The nanobody in these trials covers a patch of a DUF7768 domain-containing protein where exposed aromatic rings lie among lysines and an arginine on a helical surface, bordered by loops. Every structure and binding outcome here is a computational prediction, and none comes from an experiment.

Target: MSRMKKLIYTAMSKKNFFQKWRIVKFVLENGQVPLNPFMLFDYFLVDSIDHDLVRNSNNAIIERCDELWTFGEIADGVKKEIEIAKKLNKPIKYFDISKLPEEIKEIQENKIIFEGD

Starting nanobody: QVQLQESGGGLVQAGGSLRLSCVASGRSISDDTMVWFRQAPGKERKFVAAIEGGRTGYAESVKGRFTISRDNAKNTVHLQMNSLKPEDTAVYYCHSFDRFTLKEYWGKGTQVTVSS

Folding the sequences together gives this model.
Amino acid sequence: MSRMKKLIYTAMSKKNFFQKWRIVKFVLENGQVPLNPFMLFDYFLVDSIDHDLVRNSNNAIIERCDELWTFGEIADGVKKEIEIAKKLNKPIKYFDISKLPEEIKEIQENKIIFEGD
Amino acid sequence: QVQLQESGGGLVQAGGSLRLSCVASGRSISDDTMVWFRQAPGKERKFVAAIEGGRTGYAESVKGRFTISRDNAKNTVHLQMNSLKPEDTAVYYCHSFDRFTLKEYWGKGTQVTVSS
Repeated sequence: MSRMKKLIYTAMSKKNFFQKWRIVKFVLENGQVPLNPFMLFDYFLVDSIDHDLVRNSNNAIIERCDELWTFGEIADGVKKEIEIAKKLNKPIKYFDISKLPEEIKEIQENKIIFEGD
Repeated sequence: QVQLQESGGGLVQAGGSLRLSCVASGRSISDDTMVWFRQAPGKERKFVAAIEGGRTGYAESVKGRFTISRDNAKNTVHLQMNSLKPEDTAVYYCHSFDRFTLKEYWGKGTQVTVSS
């Protein structure tokens, strides 16, 4: 019997950077532990190192997380993260954030919206 | 006590400009994610613009017309609104998120009315 909370990779488009604190709060209020890539790799750090190093680090983090939860429209980078989670058979949840600050709502995979579509 | 106070709203003709200000007291906002939201009558509150450090973001409907900026010395965030349209009519709210306590702070709002 596990007493440990699940570690949740919070996948999101960088255009939603201003929502990261609400996303983290939502995961905490759902009883789980959030791991948000934009809080872990602050803009200062990202601007000062090769972006491929950040990408590879995020992929390694997904491998260690229990689940991947997406927030908002699916950017190209998040598509790749979803593919990694699927390959590793990790549970994936999809959340619509279009009604923030009012609510974050789970949606089915067939309802997701891709950026640029 | 943390307080956000908006000012600068009013009545303006389409094509005009307004500059909103949000002054914070009770804490420094220099490290916060600061956001402007707006709410038209009978509608849900919607994102307008955000600033965090040197990064800014805008709703598509205001991109190129609105500019968010921050004056850390005055603990103030501004929203410069140019080329205003009747669709911009709303109460505009200043918002900050405290990263340590995960508490949100909202201003009381300032009315912007754009006449055709």

Numbering runs sequentially along each chain, not by an antibody scheme. All swaps are in the binder, and each trial builds on the running best.

## Trial 1: R55H

What does R55H do in CDR2? By the model, binding is about as likely as before. Arginine lies against target F17 and Y43, while the shorter histidine keeps only Y43, apparently at little cost. The starting design stays.

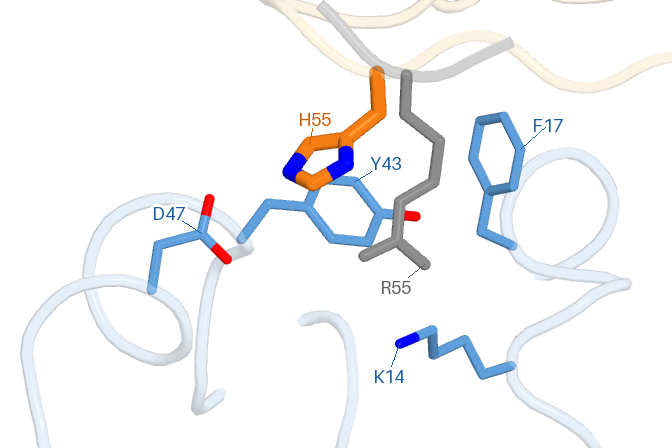
R55H is shown with the old side chain gray, the new one orange, and target K14, F17, Y43 and D47 blue. Only one of the repeated predictions is pictured each time, with dashes for its possible hydrogen bonds; the text goes by what most predictions agree on, which may be fewer bonds.

## Trial 2: T33R, E52D

How do T33R and E52D fare together? Predicted binding becomes much less likely. T33 in CDR1 touches target F18 and hydrogen-bonds to W21, while E52 in CDR2 meets target F17 and forms a salt bridge with K20. The variant cannot be placed reliably; a bulky arginine or a shortened acid could be responsible.

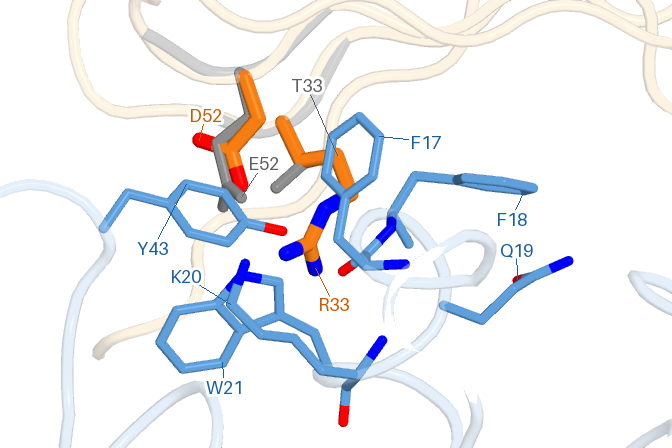
T33R and E52D are overlaid on the earlier pose, near target F17, F18, K20 and W21.

## Trial 3: R55V

Does R55V change the picture? The modelled likelihood of binding hardly moves, so the swap is not kept. Valine retains target F17 and Y43 and adds F44. Elsewhere, binder F97 loses target K25 and binder E44 nears the like-charged target E102, perhaps offsetting any gain.

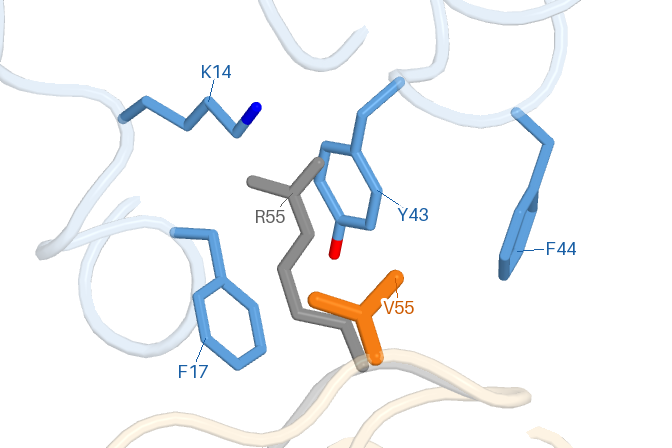
R55V appears beside target F17, Y43 and F44.

## Trial 4: D31T, L102W

What follows from D31T with L102W? The model rates this design more likely to bind, and it becomes the running best. In CDR3, leucine touches only target K25, whereas tryptophan spans V24, K25 and L28, though binder F97 and E104 lose that lysine. Position 31 in CDR1 makes no lasting contact either way, so the broad ring is the likelier cause.

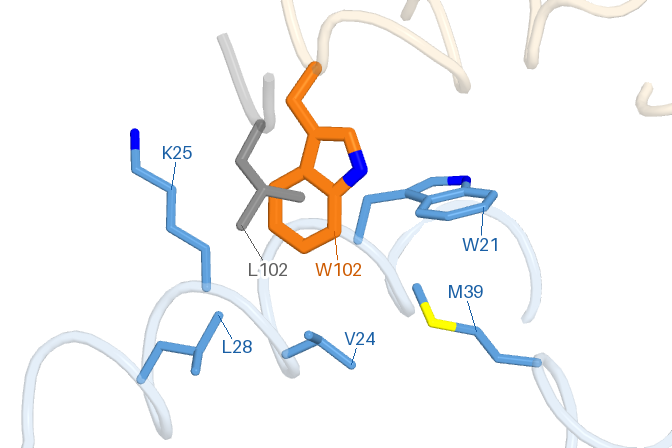
L102W is drawn with target W21, V24, K25, L28 and M39.

## Trial 5: E52R

What if E52R reverses a charge in CDR2? Binding is far less likely, by the model. Glutamate rests against target F17 and Y43 and pairs with K20. Arginine yields no dependable pose, plausibly because it replaces that attraction with repulsion.

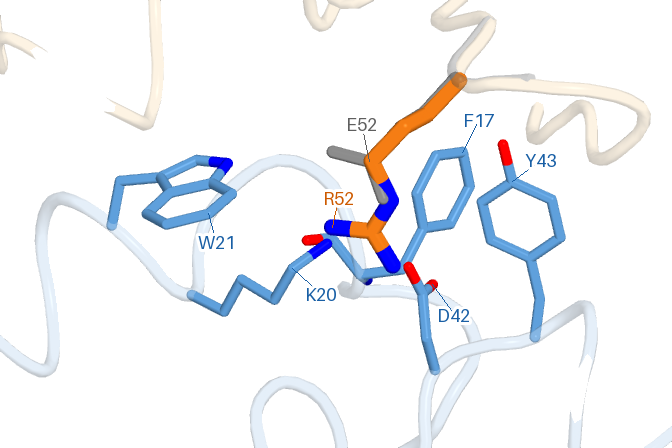
E52R is overlaid on the earlier pose, near target F17, K20 and Y43.

## Trial 6: T56L, W102E

How does the design respond to T56L and W102E? Its predicted chance of binding falls sharply, and its placement becomes uncertain. T56 in CDR2 only grazes target F17, while binder W102 covers target V24, K25 and L28. Putting an acid on that largely nonpolar surface is the stronger suspect.

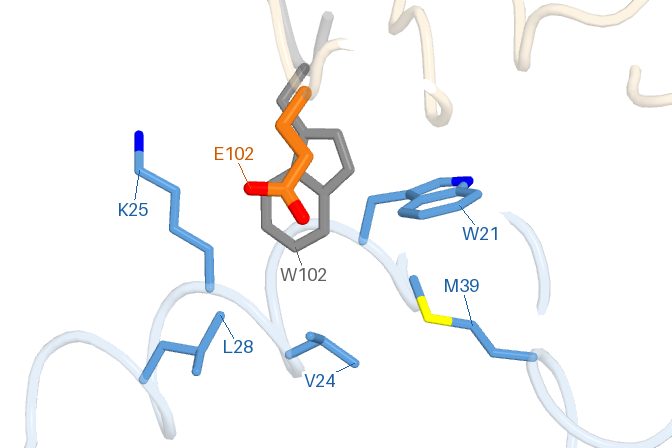
W102E is shown with target V24, K25 and L28.

## Trial 7: T33D, E104K

And T33D alongside E104K? The model finds the pair much less likely to bind and settles on no clear arrangement. Binder T33 sits against target F18, and E104 in CDR3 pairs with target R22. An acid beside the ring and a lysine facing the arginine could each be costly.

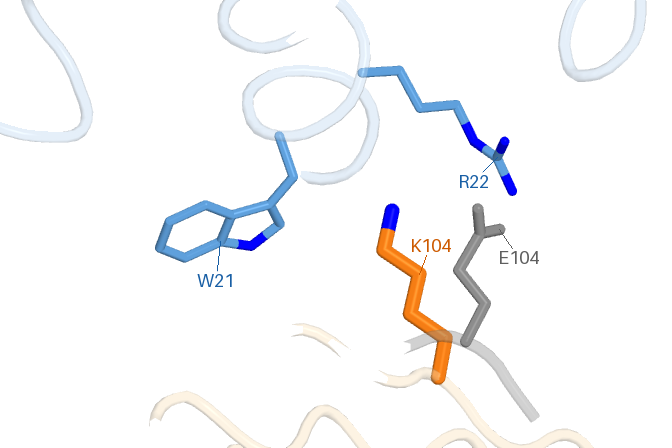
E104K appears near target W21 and R22.

## Trial 8: G53F, W102M

Where do G53F and W102M lead? They make binding less likely in the prediction. In CDR2, position 53 trades a backbone hydrogen bond to target Y43 for contact with F44. Methionine at 102 reaches target W21 and K25 but gives up V24 and L28. Either loss might matter.

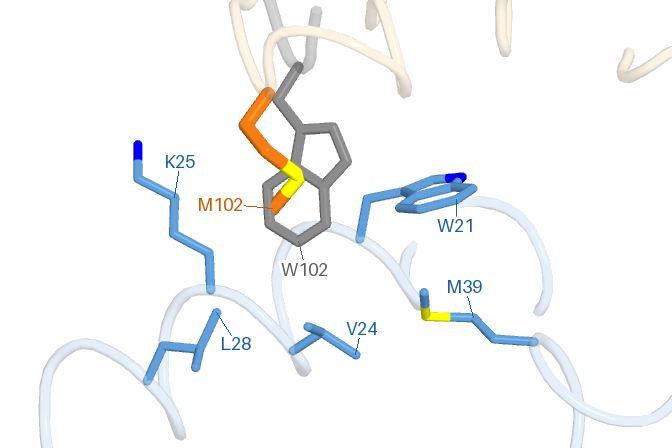
W102M is drawn among target W21, V24, K25 and L28.

## Trial 9: F97K, R99K

What comes of F97K and R99K in CDR3? Computed binding becomes far less likely, with no trustworthy pose. Binder F97 lies against target W21, while binder R99 only brushes target D42. Replacing the ring with a charge probably matters more than exchanging two basic residues.

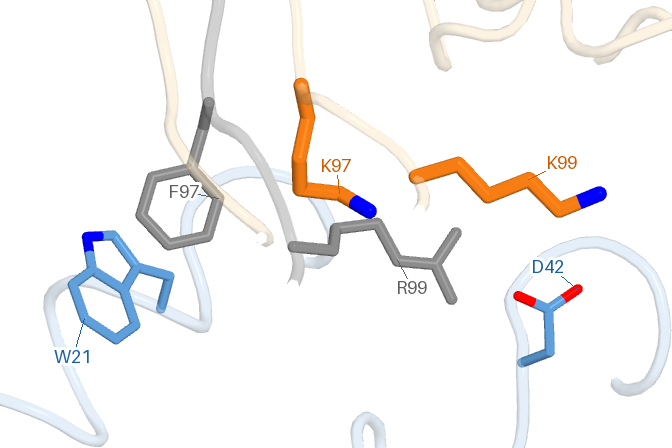
F97K and R99K are shown with target W21 and D42.

## Trial 10: F97W

How does F97W compare? It is more likely to bind, by the model, and joins the running best. Tryptophan keeps the contact with target W21 and here also reaches M39, suggesting that a larger ring fills this hydrophobic spot better.

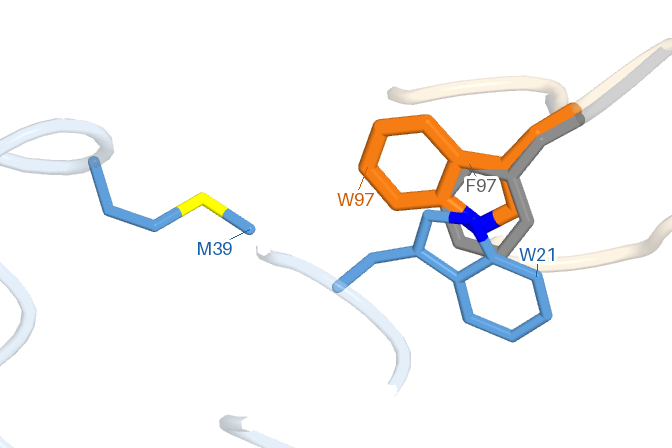
F97W appears beside target W21 and M39.

## Trial 11: I51L, G57F

What do I51L and G57F do in CDR2? The predicted likelihood of binding rises, and both are carried forward. Each original residue merely skims target F17. Leucine makes no lasting contact, but phenylalanine covers target F17 and F18, which probably explains the gain. Binder R55 also gains a salt bridge to target D47, while binder A50 and R55 leave target F17 and binder R99 loses its bridge to target D42.

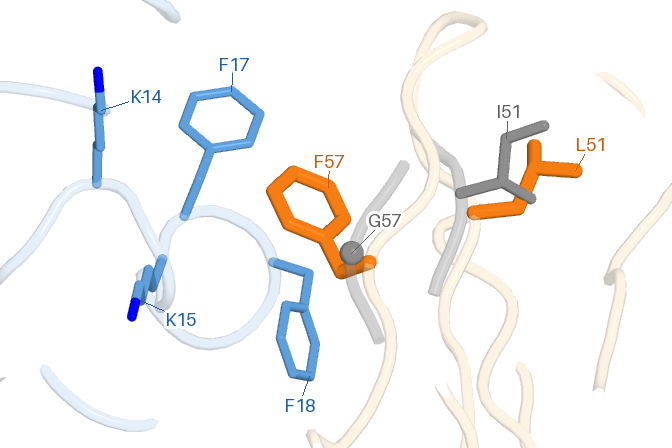
G57F and I51L are drawn with target K14, K15, F17 and F18.

## Trial 12: F57E, W102L

What happens with F57E and W102L? The model judges binding much less likely. Glutamate at 57 touches target K15 and F17 but loses F18. Leucine at 102 keeps only target W21, where tryptophan now covers W21, V24 and M39. Binder R55 also leaves target Y43 and D47. Shrinking two hydrophobic contacts is a plausible cause.

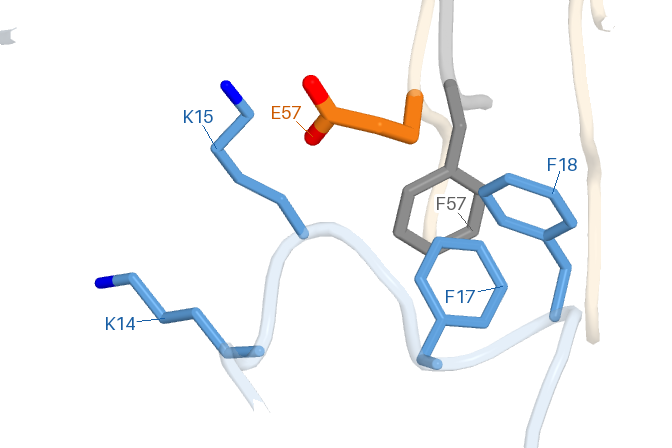
F57E is shown near target K15, F17 and F18.

## Trial 13: E52D, H95F

Do E52D and H95F make a difference? They leave the design far less likely to bind, by the model, and without a reliable pose. Aspartate may fall short of target K20, which glutamate reaches. Phenylalanine cannot supply the hydrogen bond that H95 in CDR3 makes to target R22. The two effects cannot be separated.

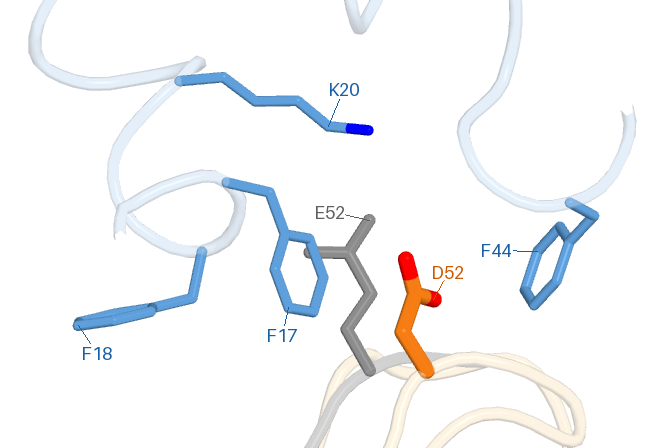
E52D appears with target F17, F18 and K20.

## Trial 14: E52R, R55L

What about E52R combined with R55L? The modelled chance of binding drops steeply, and no convincing complex emerges. The swaps remove the salt-bridge partners of target K20 and D47, respectively. E52R was already very costly alone, so this says little about leucine.

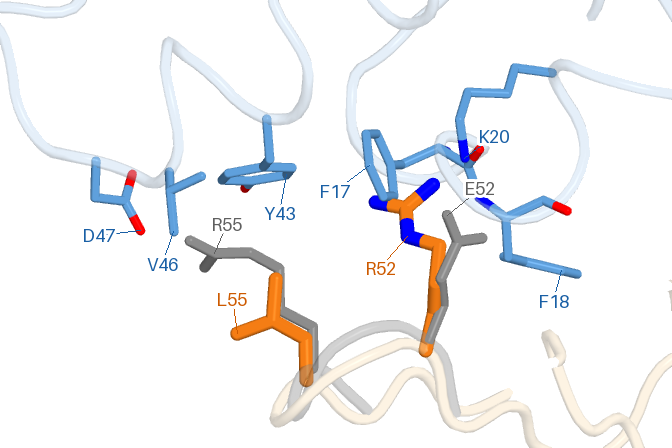
E52R and R55L are overlaid on the earlier pose, near target F17, K20, Y43 and D47.

## Trial 15: A50W

How does A50W play out in CDR2? Binding is predicted to be much less likely. Alanine touches target F18; tryptophan adds F17 and a hydrogen bond to the K15 backbone. However, binder F57 loses both target rings, and binder E52 approaches the like-charged target D42. The added bulk seems to displace a useful neighbour.

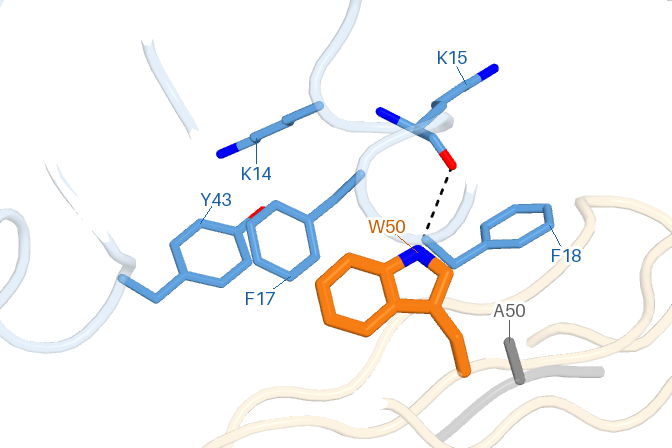
A50W is drawn beside target K15, F17 and F18.

## Trial 16: W97N

What is the effect of W97N? By the model, this variant is less likely to bind. Asparagine still touches target W21 and even adds a hydrogen bond to it, so the contacts alone do not explain the decline. A small amide may simply bury less nonpolar surface.

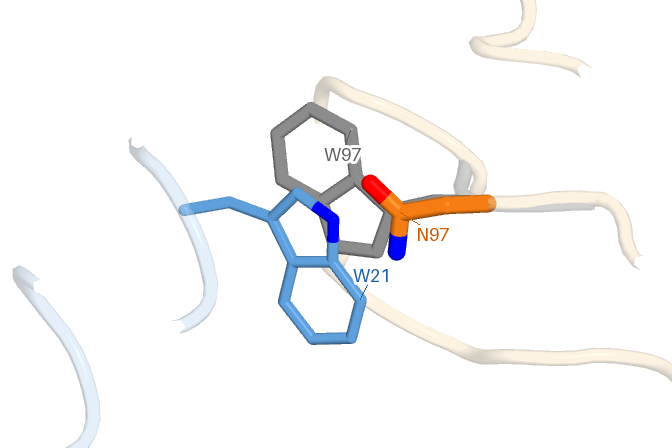
W97N is shown against target W21.

## Trial 17: T33S, A50N

How do T33S and A50N turn out? Binding becomes far less likely in the model. Both original residues touch target F18; asparagine stays in contact, but serine does not. The binder shifts, its framework F37 and R45 leaving target P101 and its F57 leaving target F18. More polar surroundings may suit that ring poorly.

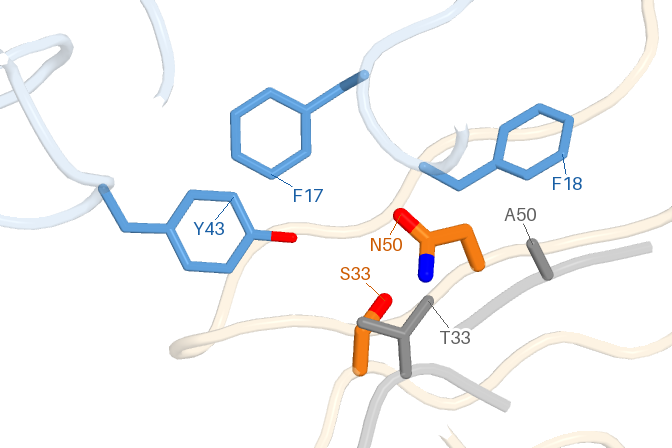
A50N and T33S appear with target F17, F18 and Y43.

## Trial 18: V35M, W97F

What results from V35M with W97F? The computed likelihood of binding goes down. Position 35 in CDR1 still meets target F18, and position 97 target W21, but binder T33 and R45 lose target F18 and P101, respectively. Undoing F97W could account for this, leaving methionine's share unclear.

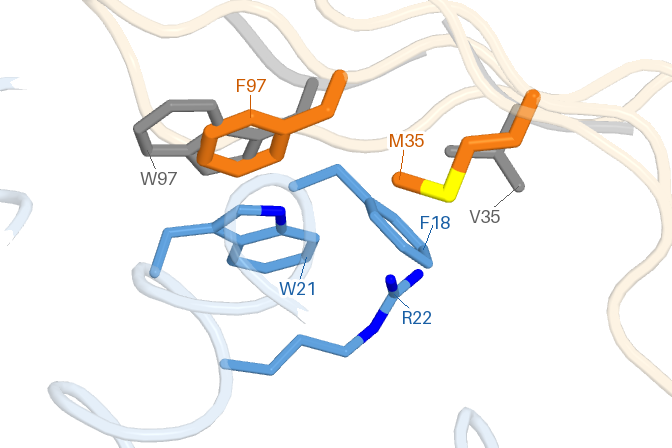
V35M and W97F are drawn with target F18, W21 and R22.

## Trial 19: E52I, H95Q

Where do E52I and H95Q leave the design? It is much less likely to bind, by the model, and its pose is unresolved. Isoleucine cannot form glutamate's salt bridge to target K20, and glutamine may not reproduce histidine's hydrogen bond to target R22.

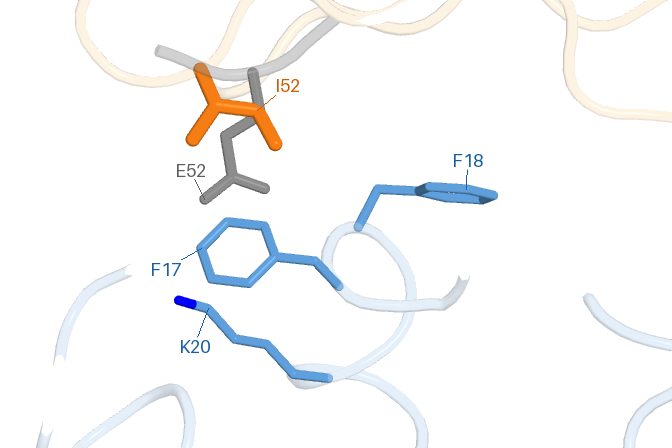
E52I is shown near target F17, F18 and K20.

## What the target wants

The best design overall comes from trial 11 and carries D31T, I51L, G57F, F97W and L102W. By the model, it is far more likely to bind than the start, and its interface is predicted with confidence.

Final nanobody: QVQLQESGGGLVQAGGSLRLSCVASGRSISTDTMVWFRQAPGKERKFVAALEGGRTFYAESVKGRFTISRDNAKNTVHLQMNSLKPEDTAVYYCHSWDRFTWKEYWGKGTQVTVSS

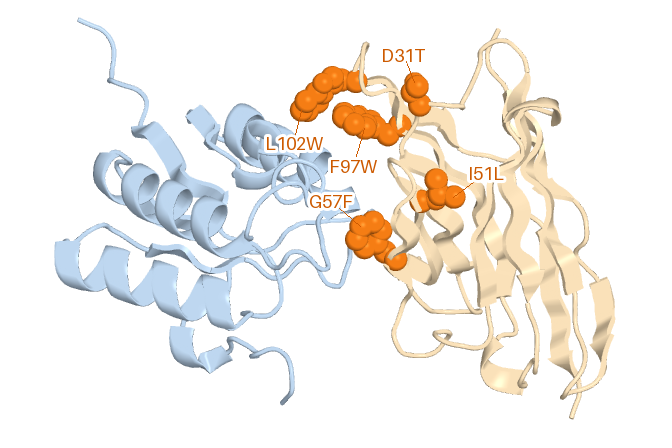
The final complex shows the target in pale blue and the binder in pale orange, with side chains that differ from the start as orange spheres.

The predictions favor aromatic side chains over the target's exposed hydrophobic surface: phenylalanine at binder position 57 for target F17 and F18, tryptophan at 97 for target W21, and tryptophan at 102 for target W21, V24 and M39. Around target F18, they favor keeping the binder's compact T33, V35 and A50 beside its F47. Framework F37, R45 and W106, never varied here, cover target P101.

They also favor retaining the polar partners: binder E52 for target K20, and binder H95 and E104 for target R22, although only E52 was changed alone. Binder position 55 looks more tolerant, at least in the starting design.

The changes to avoid, on these predictions, are a positive charge at 52, bulk at 50 and a smaller side chain at 97. Paired swaps also caution against charges at 33, 57, 97 and 102, and against giving up the large ring at 102.